Reading a nanobody interface on arabinose-5-phosphate isomerase, one substitution at a time

Target, bacterial arabinose-5-phosphate isomerase (possibly one domain of it): MGILDRINRVIEIEATSITELSKQIGPDYELAVNMINDCSGKVVVTGVGKSGHAGKKIAATLASTGTPAFFVHSTEGIHGDLGMIQKEDIVIMISNSGETSEVISLLPSLIKIGSRNIAITSKKNSTLADACDIALTYQYESEADHLGLAPTTSSTIALVIGDVLAASLSELKNFSKDDFHVYHPGGSLGEQLSRKSQ

Starting binder, a 116-residue nanobody: QVQLQESGGGLVQAGGSLRLSCAASGNDGELYAAGWYRQAPGKEREFVAGINDRGTLYADSVKGRFTISRDNAKNTVYLQMNSLKPEDTAVYYCAAQFWDDFDNYWGQGTQVTVSS

Predicted starting complex, target first:
Amino acid sequence: MGILDRINRVIEIEATSITELSKQIGPDYELAVNMINDCSGKVVVTGVGKSGHAGKKIAATLASTGTPAFFVHSTEGIHGDLGMIQKEDIVIMISNSGETSEVISLLPSLIKIGSRNIAITSKKNSTLADACDIALTYQYESEADHLGLAPTTSSTIALVIGDVLAASLSELKNFSKDDFHVYHPGGSLGEQLSRKSQ
Amino acid sequence: QVQLQESGGGLVQAGGSLRLSCAASGNDGELYAAGWYRQAPGKEREFVAGINDRGTLYADSVKGRFTISRDNAKNTVYLQMNSLKPEDTAVYYCAAQFWDDFDNYWGQGTQVTVSS
Repeated sequence: MGILDRINRVIEIEATSITELSKQIGPDYELAVNMINDCSGKVVVTGVGKSGHAGKKIAATLASTGTPAFFVHSTEGIHGDLGMIQKEDIVIMISNSGETSEVISLLPSLIKIGSRNIAITSKKNSTLADACDIALTYQYESEADHLGLAPTTSSTIALVIGDVLAASLSELKNFSKDDFHVYHPGGSLGEQLSRKSQ
Repeated sequence: QVQLQESGGGLVQAGGSLRLSCAASGNDGELYAAGWYRQAPGKEREFVAGINDRGTLYADSVKGRFTISRDNAKNTVYLQMNSLKPEDTAVYYCAAQFWDDFDNYWGQGTQVTVSS
């Protein structure tokens, strides 16, 4: 198999998994989007490893599109960063297996704090899914590497779910181009300085 | 093959009541989440009510008038609609998700017509 054939196979695996996700969208997403939209607090996204990297991007996308959000690495949560979380907040917890020890270890504290928790996981029957108020679950056939072990497809799906939430919330809030420029000041700094000098 | 069948629609006068049912067949798994949606002619499908193990959610336009419920033993979802208004006229669709399945399923829809 040539290099271009191998590259196309990876793309096809991930693209197929995204397409199949559309069949899995239902009332669970409705409940999650409305829970976040009605939230008086902020969204906290947590995860480790590749799910942590995805979580950082998801938090950034939410924040830049009008949903107050930030990321807490699950290991940092164990060591006191959960003090930033209040009962009015929503916690999005990312674990492909739903059994990642660093993520699961946060659950007793989050239950005591009283935040609403949303799982993003590929396992409906998991510790994480069972403990959360909503589990946004997904099915995919395989990781896209030749061993089927590296978080490739699963990481891409997590990013797409984050985009689905952020874009849906942005539209519900009537987030405008003017609002966007508030959160992206670097792009408008030259224009603002020009206006002041005139 | 999972199939969702809505029933209980029909013609009712304003102020009246209807109870919609959504019965699932072809899947023995427990309901994970379910919802009612509606579509009036020329409009987009809109959310009415949703339910999971942790609670319920209602669209603002139906709060206090509609109640979603479920019977897990029968794999059936209900929508009790009270104080019906002409603007509630639509085709009502059930959506359901099951613990043993990743797909979301839609019913065929049932017509509700509220006359003044």

Every structure and every outcome described here is computed, not measured, so whether any of these designs really binds is unknown. Residues are numbered sequentially along each chain as shown, not by an antibody scheme.

The site on the target combines a helical stretch from Lys23 to Asp38, a second helical patch at Ala129 to Ala131, and nearby strands and loops that include Lys124, Asp133, Ala135 and Tyr138. It offers charged groups (Lys23, Asp28, Glu30, Lys124), nonpolar surface (Pro27, Leu31, Met35) and exposed backbone. The binder meets it with all three CDRs, helped by framework residues Tyr37 and Phe47, which both rest on Glu30. Each variant below is built on the parent sequence, meaning the best design so far, which at first is the starting binder.

What happens when W99F, D101L and N104F are made together in CDR3? In the parent sequence, Trp99 lies against target Lys124, and Asp101 hydrogen-bonds to that lysine through its own backbone. Asn104 pairs backbone to backbone with Lys23, while its side chain bonds to the backbone of Ile25 and touches Ile25 and Gly26. Predicted affinity falls sharply, and the model no longer places these residues reliably, so there are no new contacts to compare. Phenylalanine cannot replace the hydrogen bond of Asn104's side chain, which may contribute, but three substitutions arrive together and none can be singled out. The parent sequence stays.

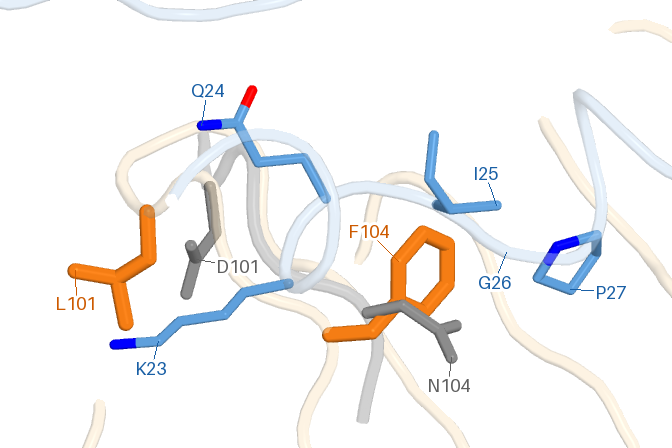
N104F and D101L near target residues Lys23, Gln24, Ile25, Gly26 and Pro27, with the old side chains gray, the new ones orange and the target blue. Here and below, any dashes link polar atoms that lie close in one sampled model; some don't hold up in repeat predictions, and the text doesn't count them.

Next, how does the design respond to A34V in CDR1 with Q97R and F102L in CDR3? Ala34 only grazes Pro27. Gln97 hydrogen-bonds to Asp28 and to the backbone of Gln24 and Asp28, and Phe102 lies across Gln24, Ser122, Thr137, Tyr138 and Gln139. This variant is expected to be a much weaker binder, again without a dependable placement. Leucine lacks the aromatic ring of Phe102, and arginine brings charge and bulk to position 97; either could matter, and the trio does not separate them.

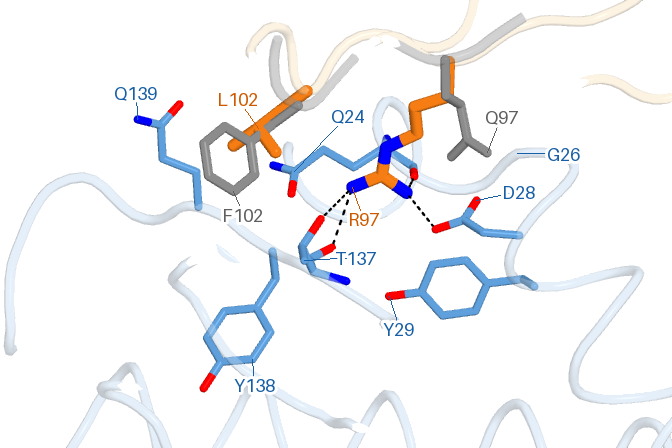
Q97R and F102L near target residues Gln24, Gly26, Asp28, Tyr29, Thr137, Tyr138 and Gln139.

What if Ala34, in slight contact with Pro27, is exchanged on its own, by A34D? The result is a far poorer predicted binder, and the interface is not modelled with confidence. With a single substitution, the effect belongs to position 34: a likely reason is that a larger, charged side chain suits the neighborhood of nonpolar Pro27 badly.

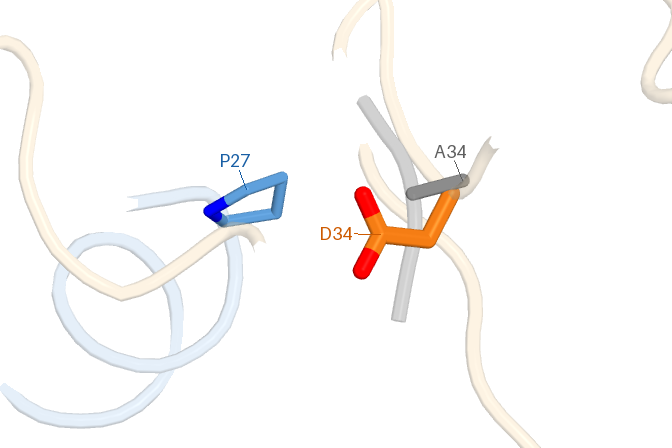
A34D laid onto the earlier design's pose, near target residue Pro27.

Asp103, in CDR3, makes light contact with Lys23 and Gln24. What does D103N do? Predicted affinity holds steady. Asn103 makes the same light contacts, which suggests that the negative charge adds little here, even beside a lysine. The parent sequence is unchanged.

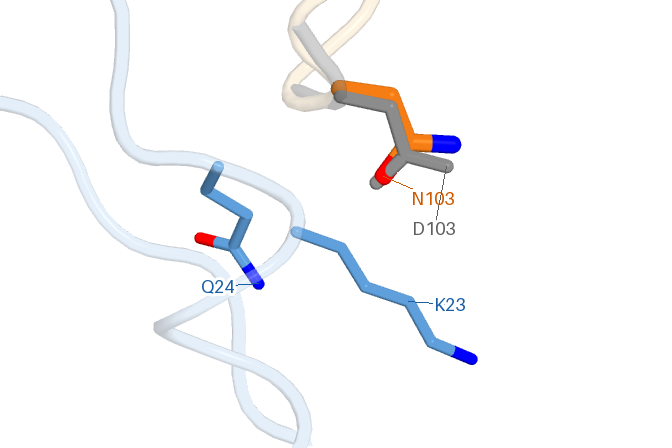
D103N near target residues Lys23 and Gln24.

Tyr32, in CDR1, rests on Asp28, Lys124 and Ala135, and its side chain hydrogen-bonds to the backbone of Ala135. How does Y32R fare? It is a far poorer predicted binder, although Arg32 forms a salt bridge with Asp28, a hydrogen bond to Thr137 and one to the backbone of Ala135. Elsewhere, the backbone hydrogen bonds from Phe98 and Asp101 to Lys124 vanish. Placing a positive charge near Lys124 may be what disturbs them.

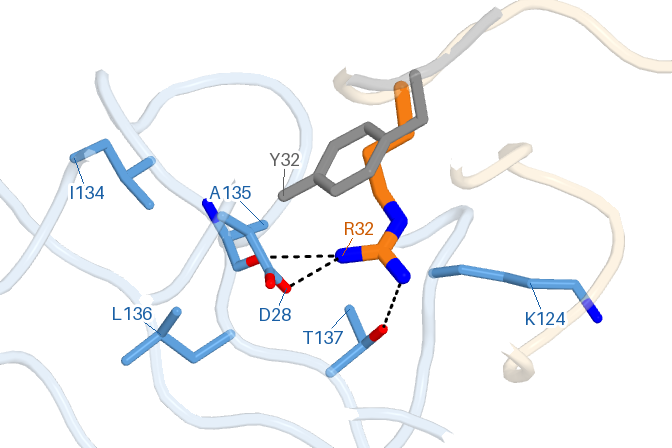
Y32R near target residues Asp28, Lys124, Ile134, Ala135, Leu136 and Thr137.

Can position 104 take a large aromatic side chain, as in N104W? Asn104 still has its backbone pairing with Lys23 and its side-chain contacts with Ile25 and Gly26. Predicted affinity drops a long way. Trp104 keeps the backbone pairing, bonds to the backbone of Gln24 and spreads over Gln24, Ile25, Gly26 and Pro27, while Tyr37 gains Pro27 and Asp103 gains Lys23. Tyr32, however, loses its contacts with Asp28 and Ala135, including the hydrogen bond. The bulk of tryptophan probably shifts the binder at Tyr32's expense.

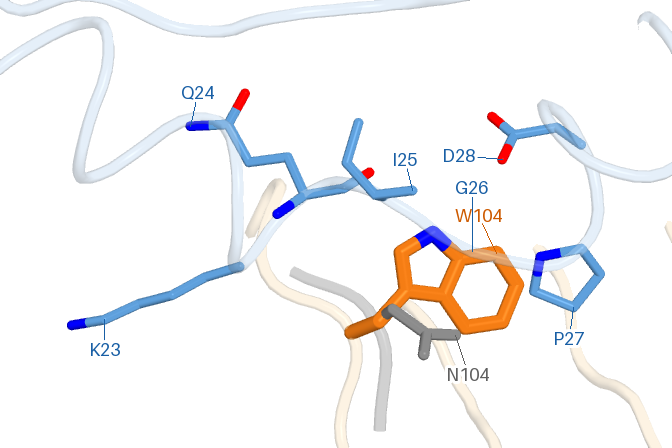
N104W near target residues Lys23, Gln24, Ile25, Gly26, Pro27 and Asp28.

Consider Y32A, N52T and W99Y together. Tyr32 has the contacts already described, Asn52 in CDR2 touches Leu31 and bonds to the backbone of Asp133, and Trp99 covers Lys124. What follows? The variant is expected to be a far weaker binder, with no trustworthy placement to inspect. Alanine removes both the ring and the hydroxyl of Tyr32, a plausible loss, but the three substitutions cannot be told apart here.

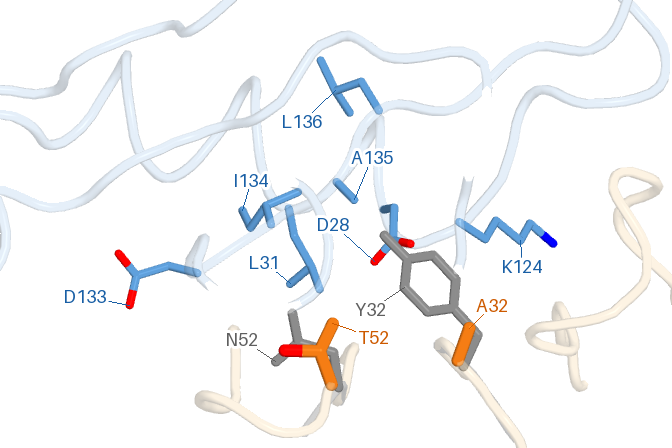
Y32A and N52T near target residues Asp28, Leu31, Lys124, Asp133, Ile134, Ala135 and Leu136.

What does F102Y change, given that Phe102 already spans Gln24, Ser122, Thr137, Tyr138 and Gln139? Predicted affinity rises. Tyr102 keeps every one of those contacts and adds a side-chain hydrogen bond to the backbone of Ser122. Tyrosine retains the aromatic ring and adds a polar hydroxyl, which probably accounts for the gain. F102Y is carried forward into the parent sequence.

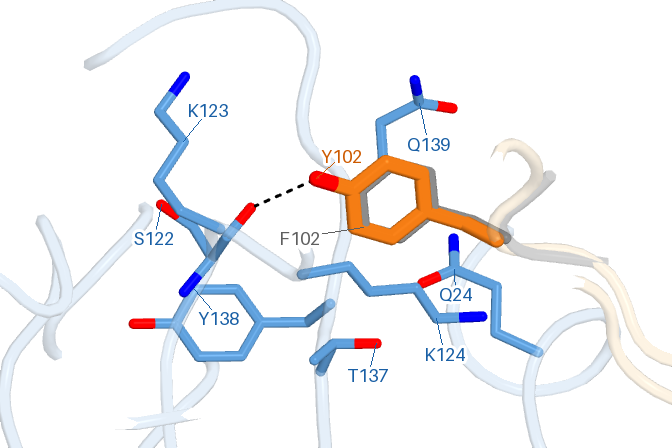
F102Y near target residues Gln24, Ser122, Lys123, Lys124, Thr137, Tyr138 and Gln139.

With Tyr102 in place, what does W99Y do alone, where Trp99 lies against Lys124? Predicted affinity stays about level, and Tyr99 only brushes Lys124. The smaller ring covers less of the lysine, yet that coverage seems to count for little. Trp99 remains in the parent sequence.

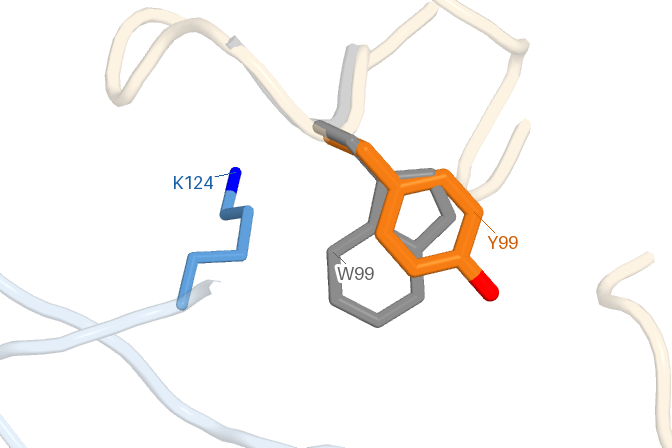
W99Y near target residue Lys124.

How does the design take Q97T, W99Y and N104A together? Gln97 bonds to Asp28 and to the backbone of Gln24 and Asp28, Trp99 covers Lys124, and Asn104 has its backbone pairing and side-chain bond. This is a poorer predicted binder. Thr97 merely skims Gly26, Pro27, Asp28 and Lys124, Tyr99 skims Lys124 and Asn125, and Ala104 keeps only the backbone pairing with Lys23; Ala33 gains contact with Asp28. Since W99Y alone is neutral, suspicion falls on the other two, perhaps on threonine being too short to replace glutamine's bonds, but they are not separated.

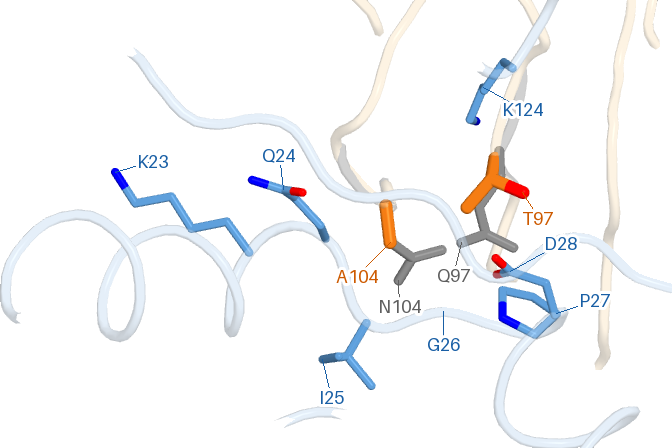
Q97T and N104A near target residues Lys23, Gln24, Ile25, Gly26, Pro27, Asp28 and Lys124.

Tyr102 now has its broad contacts plus the bond to the backbone of Ser122. What does Y102L do? Predicted affinity falls steeply. Leu102 touches Gln24, Lys124, Tyr138 and Gln139 but loses Ser122 and Thr137, and Asn104 loses its side-chain bond to Ile25. Leucine has neither ring nor hydroxyl, which likely explains much of the fall.

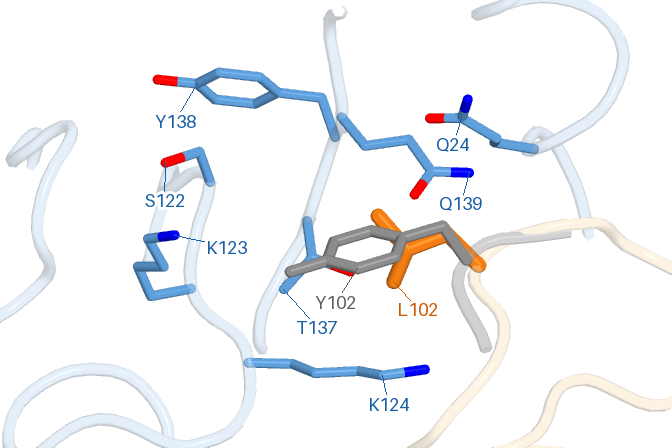
Y102L near target residues Gln24, Ser122, Lys123, Lys124, Thr137, Tyr138 and Gln139.

Is threonine a fair stand-in for Asn52, which touches Leu31 and bonds to the backbone of Asp133? N52T tests this alone, and it is expected to be a weaker binder. Thr52 just grazes Leu31, and the bond to Asp133 is gone. Threonine is polar too, but its shorter side chain probably cannot do the same job.

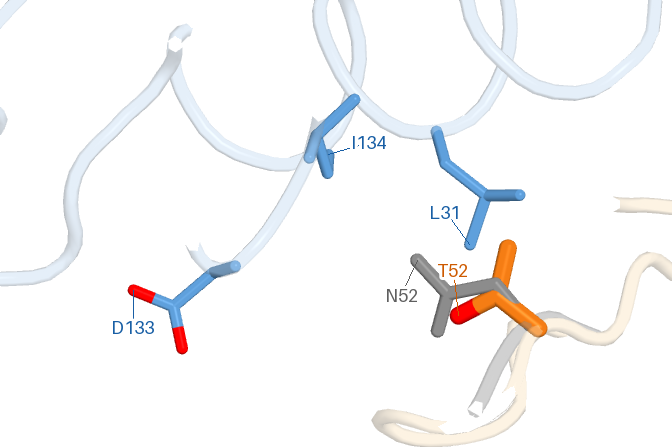
N52T near target residues Leu31, Asp133 and Ile134.

What comes of G55V in CDR2 with D101E and N104A in CDR3? Gly55 has no steady target contact, Asp101 bonds to Lys124 through its backbone, and Asn104 has its backbone pairing and its side-chain contacts with Ile25 and Gly26. The variant is a better predicted binder. Val55 now rests on Met35 and Asp133, Glu101 keeps the backbone bond, and Ala104 keeps its pairing with Lys23 but loses the side-chain contacts. Asp103 moves firmly onto Lys23, while Arg54 loses a salt bridge with Asp133. Nonpolar valine meeting Met35 is a reasonable source of the gain, though nothing isolates it. All three substitutions join the parent sequence.

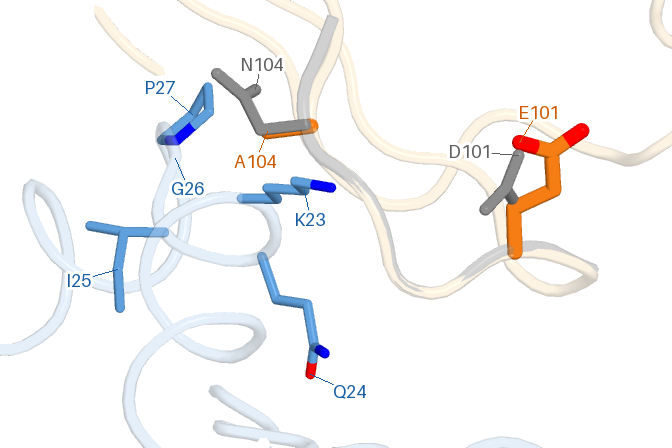
N104A and D101E near target residues Lys23, Gln24, Ile25, Gly26 and Pro27.

Gly35, in CDR1, lightly touches Pro27. What does G35T bring? Predicted affinity is essentially unchanged. Thr35 settles on Pro27 and Glu30, Phe47 gains Asn34 and Leu57 gains Met35, but Tyr32 loses Asp28. The larger side chain wins contacts that the loss at Tyr32 may cancel.

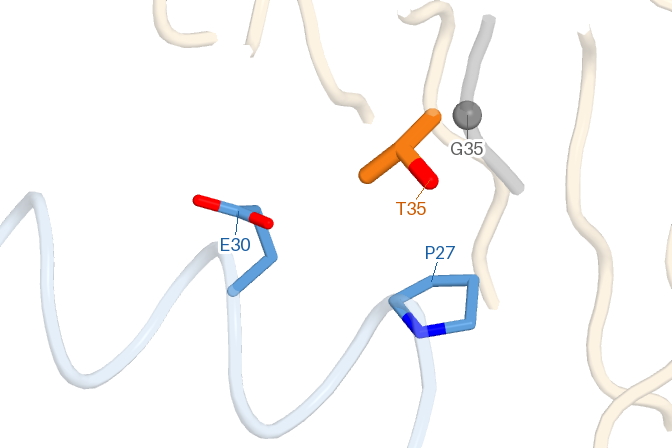
G35T near target residues Pro27 and Glu30.

How do R54M and L57Y in CDR2, with D103N in CDR3, perform as a set? Arg54 bonds to the backbone of Asp130 and Cys132 and rests on Asp133, Leu57 covers Leu31 and Asn34, and Asp103 lies on Lys23. The set leaves predicted affinity about where it was. Met54 keeps Asp133 but cannot make arginine's hydrogen bonds; Tyr57 adds Met35, Val55 adds Leu31 and Ile134, and Asn103 has only light contact with Lys23 and Gln24. New nonpolar contact may offset the lost bonds, though the set cannot show it.

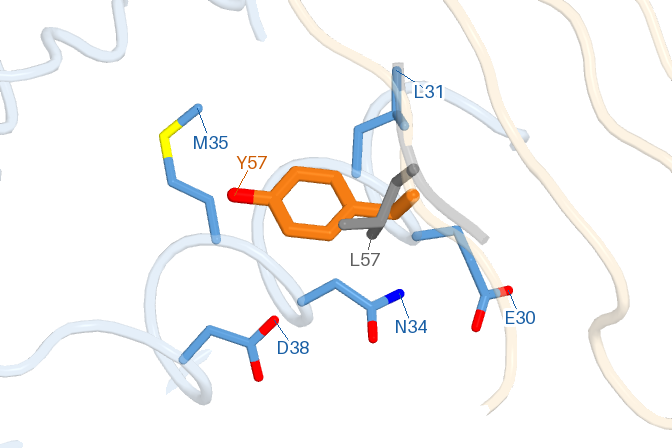
L57Y near target residues Glu30, Leu31, Asn34, Met35 and Asp38.

Does W99R, replacing the tryptophan that lies on Lys124, alter the balance? Predicted affinity barely moves. Arg99 forms a salt bridge with Asp130, opposite charges meeting, but the packing on Lys124 goes and so does Phe98's backbone bond to that lysine. Gain and loss plausibly cancel.

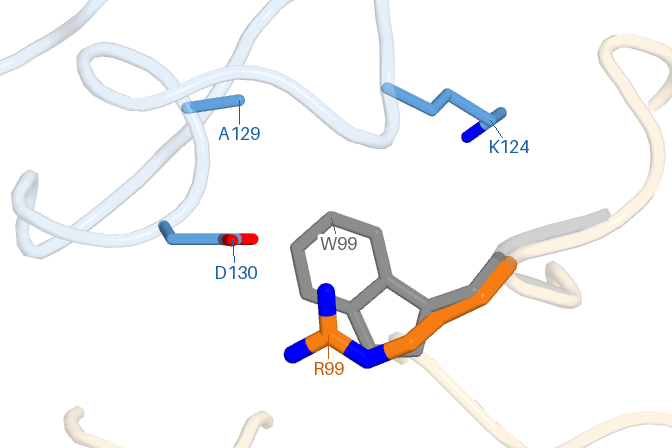
W99R near target residues Lys124, Ala129 and Asp130.

Ala95, at the start of CDR3, sits against Pro27. What does A95Y do there? It is a poorer predicted binder, even though Tyr95 covers Gly26, Pro27 and Glu30 and hydrogen-bonds to Glu30. The contacts do not explain this result; a cost of fitting so large a side chain is only a guess.

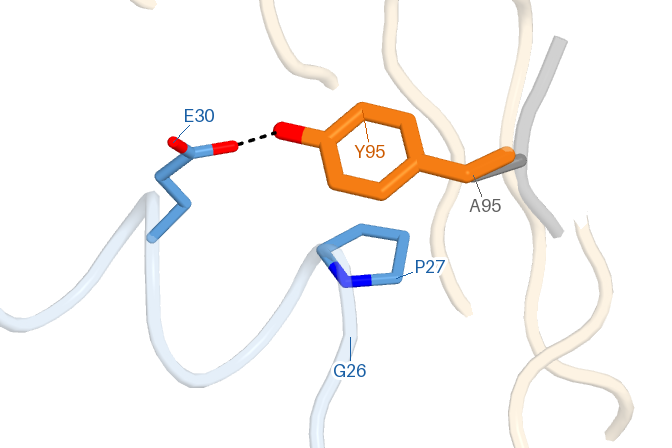
A95Y near target residues Gly26, Pro27 and Glu30.

Finally, what do A33L and G35S in CDR1 do alongside D103E in CDR3? Ala33 brushes Pro27 and Asp28, Gly35 brushes Pro27, and Asp103 rests on Lys23. Predicted affinity falls. Leu33 covers Pro27, Asp28 and Leu31, Ser35 rests on Pro27, and Glu103 moves to Gln24. Tyr37 and Trp106 gain Pro27, and Phe47 gains Leu31, but Tyr32 loses Asp28, Asn52 loses Leu31 and Val55 loses Met35. Added bulk in CDR1 may push established contacts aside, though the substitutions are not separated.

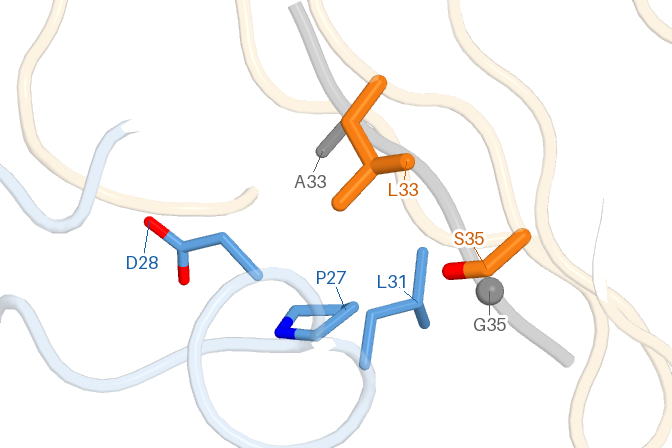
A33L and G35S near target residues Pro27, Asp28 and Leu31.

The best design overall is therefore the parent sequence carrying F102Y, G55V, D101E and N104A, a far better predicted binder than the starting one: QVQLQESGGGLVQAGGSLRLSCAASGNDGELYAAGWYRQAPGKEREFVAGINDRVTLYADSVKGRFTISRDNAKNTVYLQMNSLKPEDTAVYYCAAQFWDEYDAYWGQGTQVTVSS

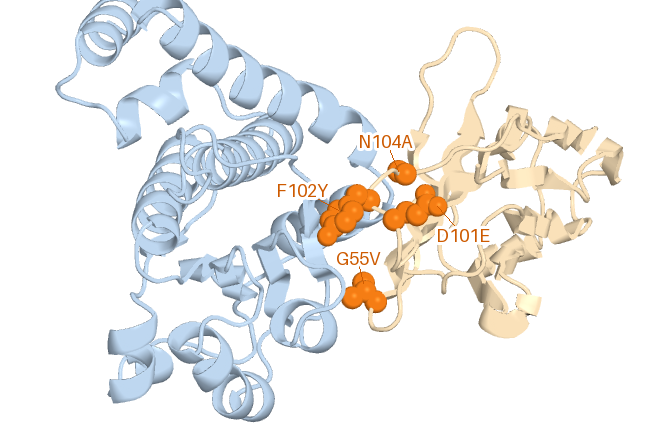
The whole final complex, with the target pale blue, the binder pale orange and the side chains that differ from the start shown as orange spheres.

What does this target want from a binder? The predictions favor an aromatic side chain with a hydroxyl at position 102, where tyrosine improves on phenylalanine and leucine does badly. They favor keeping Tyr32, since arginine fails there despite its new bonds, and keeping Asn52, whose bond to the Asp133 backbone threonine does not replace. Gln97 also looks valuable for its bonds around Asp28, but it is only ever replaced in company.

Near Pro27, small residues are the safer choice: aspartate at 34 and tyrosine at 95 both hurt, although threonine at 35 is tolerated. At 104, tryptophan is costly, while alanine keeps the backbone pairing with Lys23 and appears in both a better and a poorer set, so its own effect stays open. Valine at 55 is a promising nonpolar partner for Met35, again unproven alone. Positions 99 and 103 are forgiving of the single substitutions tried. Above all, the predictions advise against judging a substitution by its new contacts alone: several variants gain them and still come out worse, often while established contacts elsewhere are lost.